# Changing a minibinder against a PadR family regulator

The target was a PadR family transcriptional regulator from Eubacteriales, possibly a single domain of the protein.

Target sequence: MKKEDFKNNQKRDVSENFEAQFKKATLTLMVLTILSEREMYAYEIGQVALQRSNGRYKMPLLYTTINKLQEQGFVIESNKVISEDNRVRIYYRITDDGLIHLERLKLLYAELDQVIWSVVYNKDLSESVMAALYDGGNNEQNR

Starting binder sequence: MNPPTPEQLKKIPELYREYEENVEKYERAARELASEGVPVDPDESKLKKMEEEFLYKLKQVKKQ

Modelled complex:
């Protein structure tokens, strides 16, 4: 076994675990967001996420997540169709409770995003970066 | 709940990787058939079964 293979495998495992957990934590937010726009069958939801993310957000456990959301009352079946390739497609729709939950998730994620940003980039450095980003012509030295 | 053993810590990422690779391989095969002029989505019942098998394997590893 070569050292390089071991190092590369270890780095990939750590990064893949972080990404997998992040996707798992955000699945409800992503599914409800996409269904808030129109009714879709399950595979279609995954493809919309993939396309919007330029291939970066591939949904794991999509069917399990939809089942969970149905049990929670956030999603229901709206229609069942037999496609041209003779396969059953179940269309899903977000419920009113689902829309309410989605709005809470959006607010919570925005708050958590700001928390992570502040911690990761040090508050003092983030304040300097934020001042530069939002400087609308007031270019005075601040201390 | 018991803390995961060293074997579980190694096995769980391997199960996630295997599941994702199997799904990717199946989806690629379905897209290659579609390239013959008719778009065909992957069979959702097979994708759902792959999820169920993964979750079953994960549950067995976590039982210890």
């Amino acid at each position: 076994m070569k050292k390089e293979d071991f190092k590369n495998n270890q780095k990939r495992d750590v990064s893949e675990n972080f990404e997998a957990q992040f996707k798992k934590a955000t699945l409800t937010l992503m599914v409800l967001t996409i269904l808030s726009e129109r009714e879709m069958y399950a595979y279609e939801i995954g493809q919309v996420a993939l396309q919007r993310s330029n291939g970066r957000y591939k949904m794991p456990l999509l069917y399990t997540t939809i089942n969970k959301l149905q049990e929670q009352g956030f999603v229901i079946e709206s229609n069942k169709v037999i496609s041209e390739d003779n396969r059953v497609r179940i269309y899903y729709r977000i419920t009113d409770d689902g829309l309410i939950h989605l709005e809470r998730l959006k607010l919570l994620y925005a708050e958590l995003d700001q928390v992570i940003w502040s911690v990761v980039y040090n508050k003092d450095l983030s304040e300097s970066v934020m001042a530069a980003l939002y400087d609308g012509g007031n270019n005075e030295q601040n201390r | 709940m018991n803390p995961p053993t060293p074997e579980q810590l190694k096995k769980i990422p391997e199960l996630y990787r295997e599941y994702e690779e199997n799904v990717e391989k199946y989806e690629r095969a379905a897209r290659e058939l579609a390239s013959e002029g008719v778009p065909v989505d992957p069979d959702e019942s097979k994708l759902k079964k792959m999820e169920e098998e993964f979750l079953y394997k994960l549950k067995q590893v976590k039982k210890q």

The site spanned helices, strands and loops. It offered the target's aromatic Tyr41, Tyr43 and Tyr63, hydrophobic Leu61, acidic Asp13 and Glu16, and basic Lys58, Arg87 and Arg89. The 64-residue binder met it with two helices and their connecting loop.

All structures and binding outcomes here came from computation, and none was measured. Each candidate was compared with the parent sequence, meaning the best design up to that point. Changes always refer to the binder.

## Glutamate 44 to valine

The Val44 mutant showed diminished predicted binding. In the second helix, Glu44 had hydrogen-bonded to the backbone of target Tyr43 and rested against target Tyr43 and Tyr63. Valine's short, nonpolar side chain cannot make that bond, which may explain why no reliable bound structure emerged.

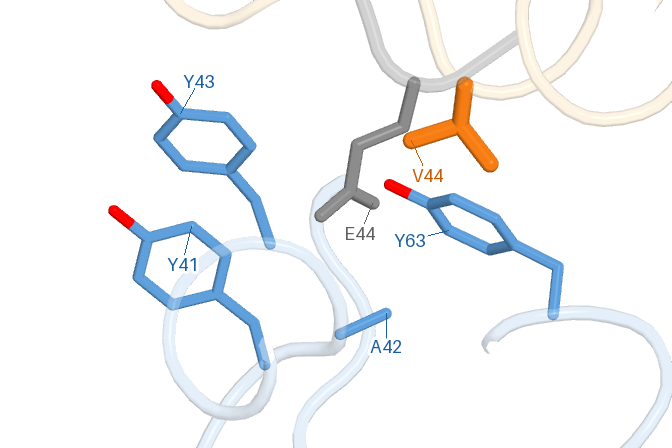
Glutamate 44 to valine beside target Tyr43 and Tyr63, with the old side chain gray, the new one orange and target residues blue. Throughout, dashed lines are the polar contacts of just the one model drawn; the description keeps to bonds found in a majority of the models.

## Valine 40 to leucine and glutamate 51 to lysine

This pair probably impaired binding, and the modelled placement became uncertain. Loop residue Val40 had only grazed the target. Glu51, in the second helix, had hydrogen-bonded to the backbone of target Leu62, Tyr63 and Thr64, and to the Thr64 side chain. Lysine cannot accept such bonds, making it the likelier cause, though it was not tested alone.

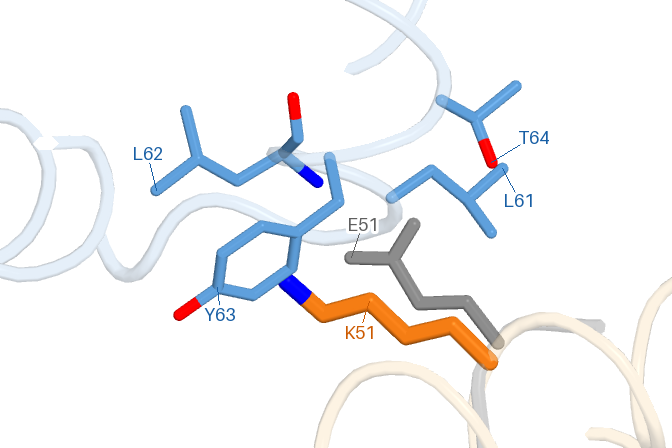
Glutamate 51 to lysine, laid onto the earlier design's pose beside target Leu61 to Thr64.

## Glutamate 24 to aspartate and aspartate 41 to glutamate

Predicted binding under these changes improved, and both were carried forward. In the first helix, Asp24 formed a salt bridge with target Lys58, which Glu24 had hardly reached. In the loop, Glu41 kept aspartate's contacts, including a hydrogen bond to target Tyr41 and a salt bridge with target Arg89, while its longer side chain added packing against that tyrosine. Either change could have helped.

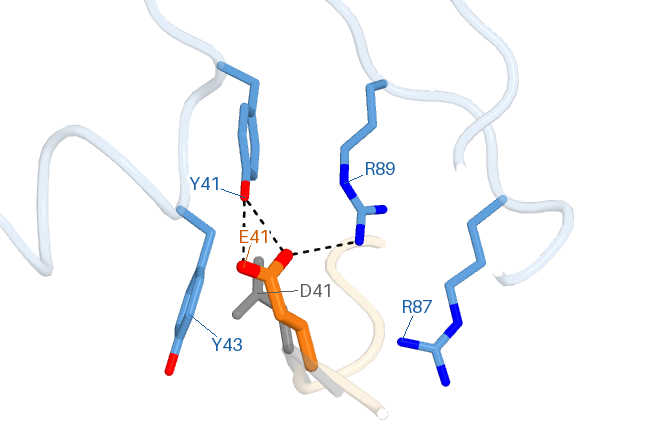
Aspartate 41 to glutamate among target Tyr41, Tyr43, Arg87 and Arg89.

## Glutamate 51 to leucine

The Leu51 variant's predicted affinity sank far below the parent sequence's, with no dependable binding geometry. Leucine offers hydrophobic bulk but cannot replace glutamate's hydrogen bonds to target Leu62, Tyr63 and Thr64. This single change suggested that the target's exposed backbone needed a polar partner.

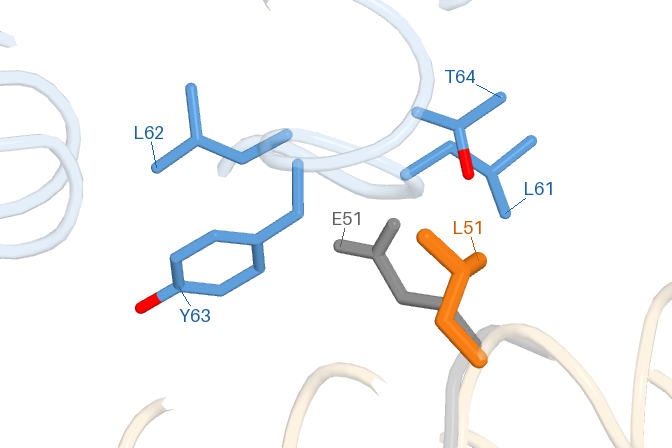
Glutamate 51 to leucine, overlaid on the earlier design's pose near target Leu61 to Thr64.

## Glutamate 21 to serine and glutamate 27 to phenylalanine

These first-helix changes appeared highly detrimental to predicted binding, leaving the complex poorly defined. Glu21 had made no lasting target contact, whereas Glu27 had paired with target Lys58. Losing that salt bridge to an uncharged ring was a plausible cause, although serine's share was unknown.

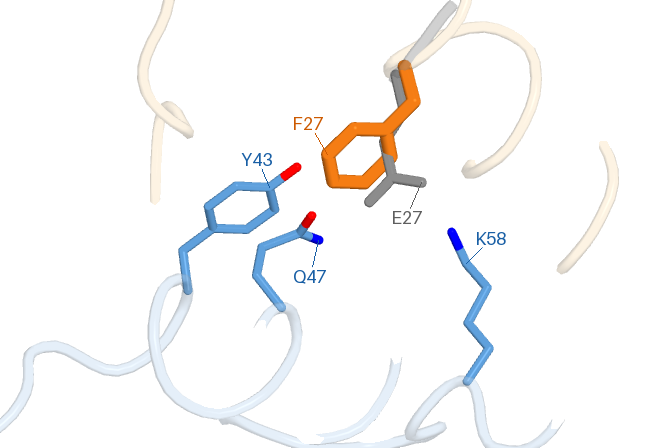
Glutamate 27 to phenylalanine, placed on the earlier design's pose near target Tyr43 and Lys58.

## Glutamate 44 to isoleucine and leucine 47 to methionine

This double mutant had sharply diminished predicted binding and no trustworthy placement. Both original residues had lain against target Tyr43 and Tyr63, with Glu44 also hydrogen-bonding to each. Isoleucine, like valine, removed that polar capacity, so the outcome said little about methionine itself.

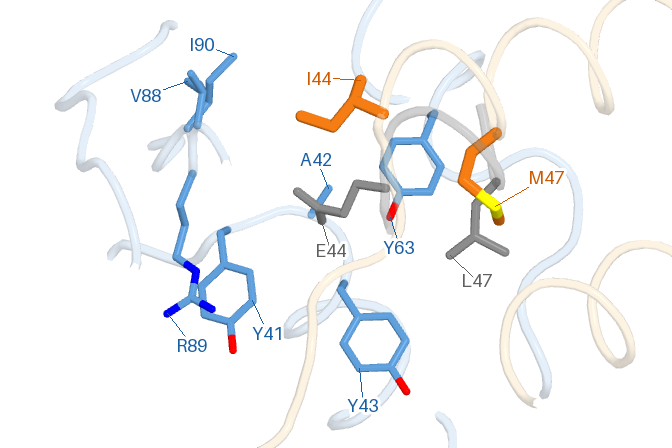
Glutamate 44 to isoleucine and leucine 47 to methionine near target Tyr43 and Tyr63.

## Tyrosine 19 to threonine and glutamate 51 to isoleucine

The pair probably impaired binding severely, and no convincing complex was predicted. From the first helix, Tyr19 had hydrogen-bonded to the backbone of target Leu61, a reach threonine would likely lack. Isoleucine also removed Glu51's carboxylate, so the two losses could not be separated.

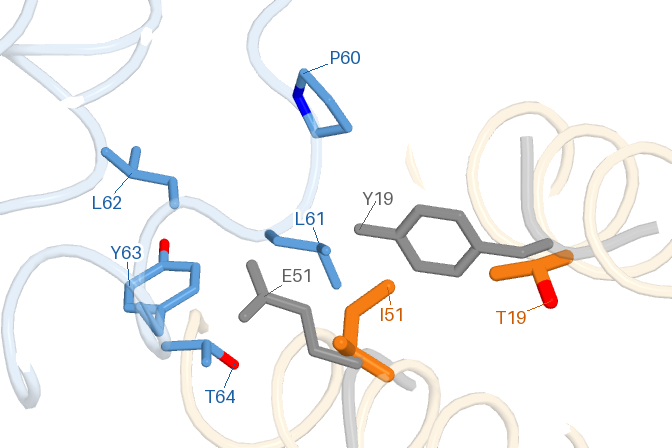
Glutamate 51 to isoleucine and tyrosine 19 to threonine, superimposed on the earlier design's pose beside target Pro60 to Thr64.

## Glutamate 27 to methionine and proline 39 to glutamate

Predicted binding under these changes was greatly impaired, with the binder's position unresolved. Methionine could not preserve the salt bridge to target Lys58, echoing the phenylalanine candidate. However, replacing Pro39, which had just brushed target Asp85, may also have loosened the loop or introduced repulsion.

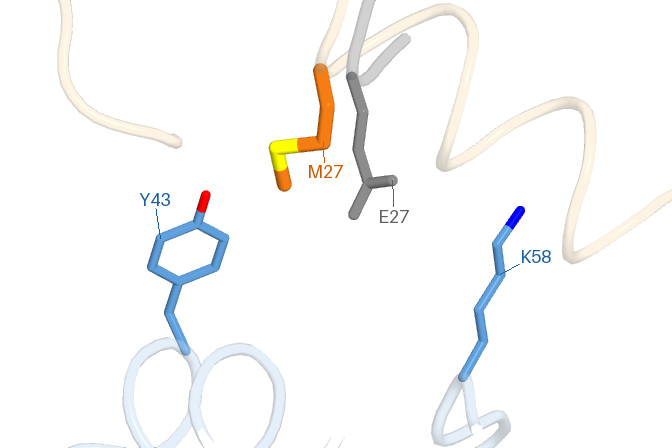
Glutamate 27 to methionine near target Tyr43 and Lys58.

## Lysine 48 to alanine

The Ala48 variant's predicted affinity rose above the parent sequence's, and the change was kept. Alanine still sat against target Tyr63, as lysine had, while binder Asp24 lost its salt bridge to target Lys58. The contacts did not explain the gain, though alanine's preference for helices may have steadied the second helix.

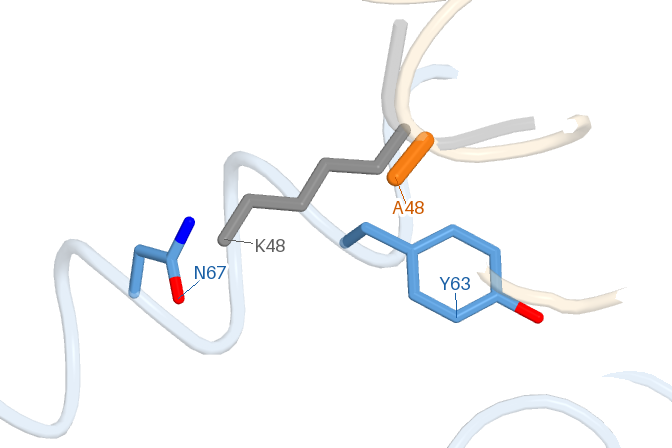
Lysine 48 to alanine beside target Tyr63 and Asn67.

## Proline 13 to methionine

Methionine 13 appeared inconsequential for predicted binding and was not adopted here. Proline, in the first helix, had touched target Asp13; methionine also reached target Glu16 and Asn17, and binder Leu9 settled against target Asp13, Val14 and Asn17. Broader contact alone brought no clear benefit.

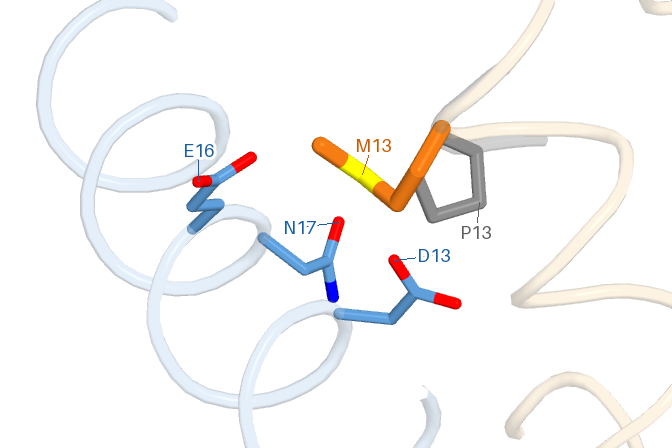
Proline 13 to methionine beside target Asp13, Glu16 and Asn17.

## Glutamate 41 to alanine and proline 42 to arginine

This loop mutant showed greatly diminished predicted binding and could not be placed reliably. Alanine removed the side chain that had engaged target Tyr41 and Arg89. Arginine replaced a rigid proline resting on target Tyr43 and brought positive charge toward the target's arginines. Either could have disrupted the fit.

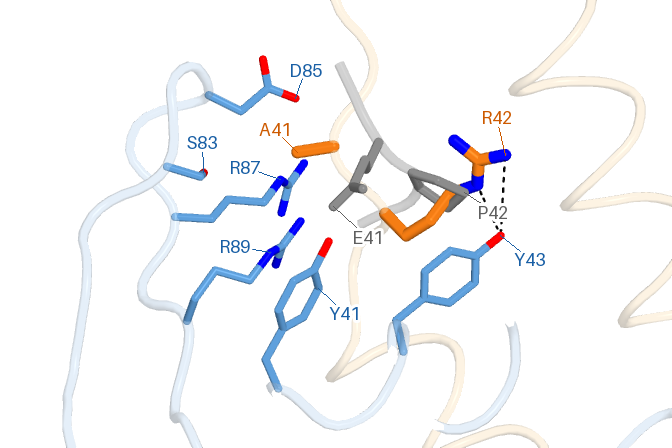
Glutamate 41 to alanine and proline 42 to arginine near target Tyr41, Tyr43, Arg87 and Arg89.

## Glutamate 41 to isoleucine, aspartate 43 to proline, glutamate 44 to alanine and glutamate 51 to aspartate

Together these probably impaired binding heavily, yielding no credible modelled complex. They removed the acids facing target Arg89, Arg87 and Tyr43, and shortened the one reaching target Leu62 to Thr64. With so much altered, aspartate's suitability at position 51 remained open.

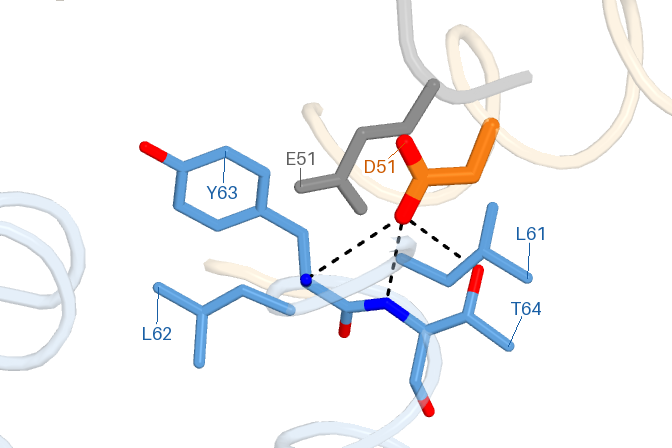
Glutamate 51 to aspartate beside target Leu61 to Thr64.

## Asparagine 2 to proline, proline 13 to methionine, alanine 30 to valine and lysine 59 to serine

Predicted binding under this combination improved, and it became the parent sequence. Met13 and binder Leu9 made the same added contacts as before, while positions 2, 30 and 59 had no persistent target contact before or after. Since methionine alone had been neutral, the others presumably contributed indirectly, in a way the contacts did not reveal.

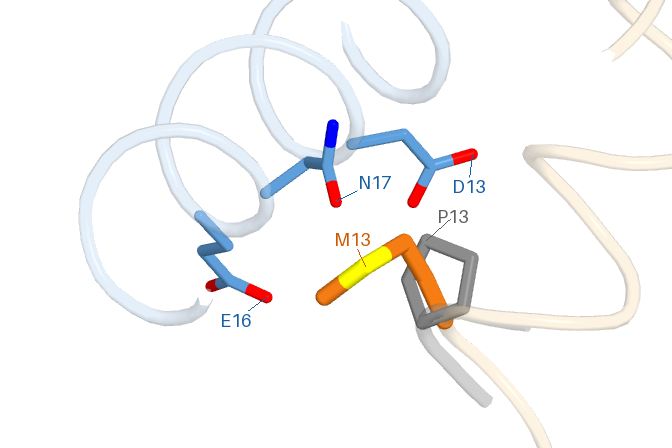
Proline 13 to methionine against target Asp13, Glu16 and Asn17.

## Arginine 17 to histidine and glutamate 44 to aspartate

This variant's predicted affinity fell far below the parent sequence's. Asp44 retained the hydrogen bonds to target Tyr43 and Tyr63. His17, shorter than arginine and mostly uncharged, lost the salt bridges to target Asp13 and Glu16, and its first-helix neighbours Leu9 and Met13 shed some packing. That pointed toward histidine, without clearing aspartate.

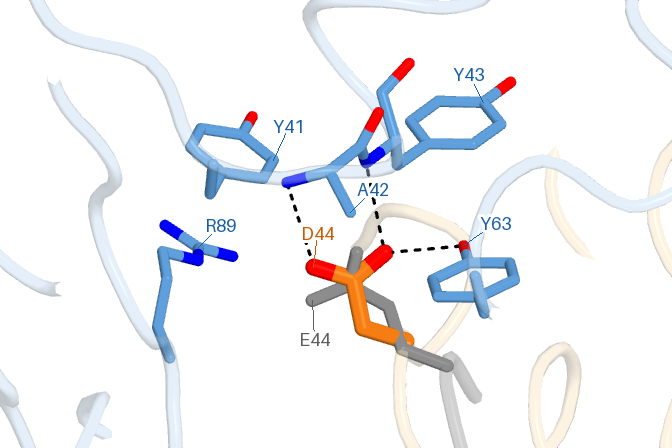
Glutamate 44 to aspartate near target Ala42, Tyr43 and Tyr63.

## Lysine 25 to glutamate

This charge reversal appeared inconsequential for predicted binding and was set aside. Neither side chain at this first-helix position engaged the target steadily, which likely explained the tolerance.

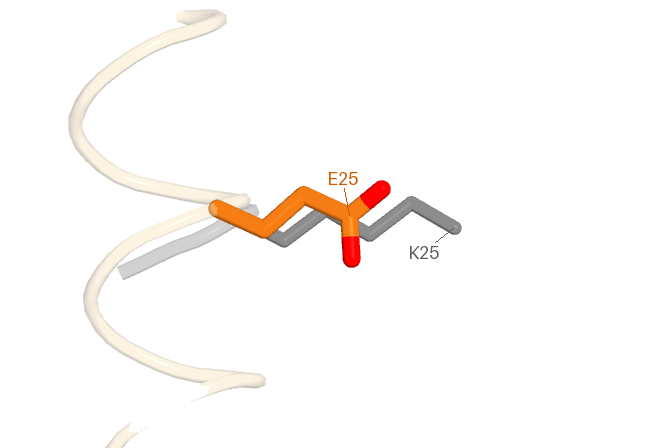
Lysine 25 to glutamate, with no target residue close enough to draw.

## Leucine 55 to methionine

The Met55 mutant preserved predicted binding, and the parent sequence stood. Methionine kept leucine's contact with target Leu61 but lost that with target Thr64. Either hydrophobic side chain seemed adequate at this second-helix position.

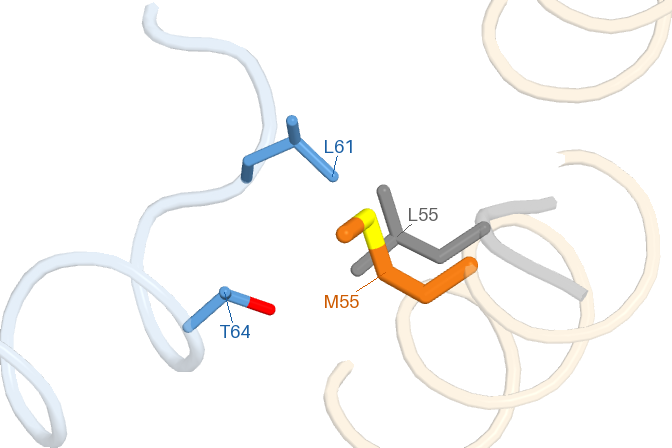
Leucine 55 to methionine near target Leu61 and Thr64.

## Glutamate 20 to leucine and leucine 58 to glutamate

These changes improved binding in the prediction, and both were retained. Neither position had held a steady target contact. Now Leu20, in the first helix, skimmed target Pro60, and Glu58, in the second, just reached target Lys24. Binder Tyr19 shifted its packing from target Pro60 to Leu61. Each new side chain suited its neighbour chemically, but such light contacts offered only a tentative explanation.

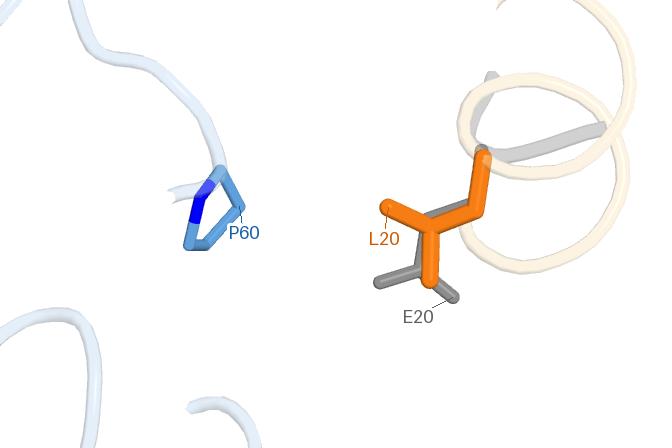
Glutamate 20 to leucine near target Pro60.

## Glutamate 14 to alanine and valine 40 to serine

Predicted binding under this pair was preserved, and neither change was kept. Position 14, in the first helix, stayed out of regular contact, and Ser40 grazed target Asp85 as valine had. Both positions seemed peripheral.

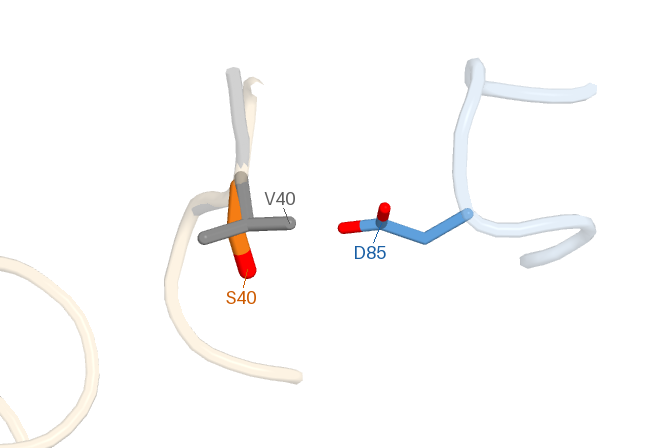
Valine 40 to serine near target Asp85.

## Lysine 10 to alanine, valine 23 to alanine, aspartate 43 to glutamate and glutamate 44 to histidine

This variant's expected affinity dropped below the parent sequence's. The alanines replaced first-helix residues with only glancing contacts. Glu43 gained a salt bridge to target Arg87, but His44 lost glutamate's hydrogen bonds and kept only packing against target Tyr63. Packing on target Tyr43 was also lost by binder Glu41 and gained by binder Glu27. Histidine was a plausible cause, though it was not isolated.

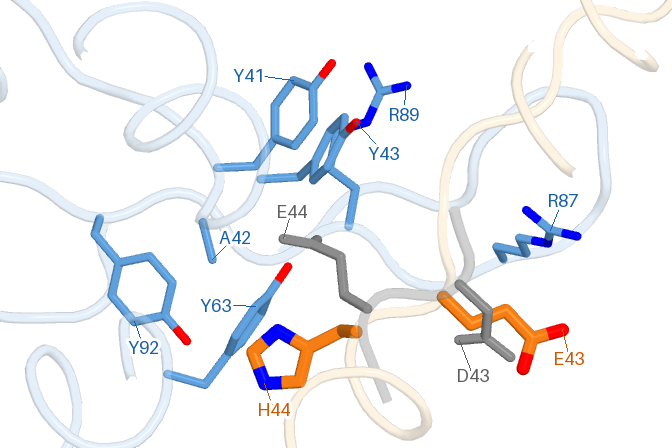
Glutamate 44 to histidine and aspartate 43 to glutamate near target Tyr43, Tyr63 and Arg87.

## The final design

The best design was the candidate that introduced Leu20 and Glu58, and it inherited Pro2, Met13, Asp24, Val30, Glu41, Ala48 and Ser59. Its predicted binding was far better than the starting binder's. Its interface was modelled with confidence and again included the salt bridge from Asp24 to target Lys58.

Final binder sequence: MPPPTPEQLKKIMELYREYLENVDKYERAVRELASEGVPVEPDESKLAKMEEEFLYKESQVKKQ

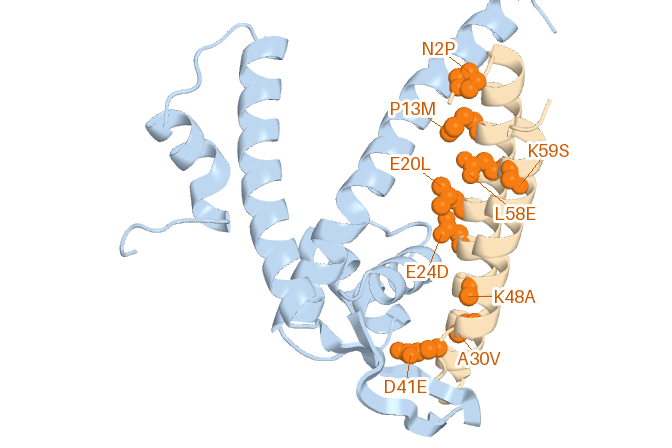
The final complex, with the target pale blue, the binder pale orange and side chains that differ from the start as orange spheres.

## What the predictions favored

Above all, the predictions favored glutamates that could hydrogen-bond to the target's backbone: binder Glu51 at target Leu62 to Thr64, and binder Glu44 at target Tyr43. Nonpolar replacements at either position were the clearest thing to avoid.

Evidence from combined changes also favored complementary charges: Glu41 facing target Arg89, acids at 24 and 27 facing target Lys58, and Arg17 facing target Asp13 and Glu16. Candidates that removed the charge at 17, 27 or 41 all fared much worse.

Around these polar anchors, binder Tyr19, Phe54 and a hydrophobic residue at 55 covered target Leu61, while binder Pro42 and Leu47 covered target Tyr43, although most were never tested alone. Beside target Tyr63, the predictions preferred a small alanine to lysine at binder position 48.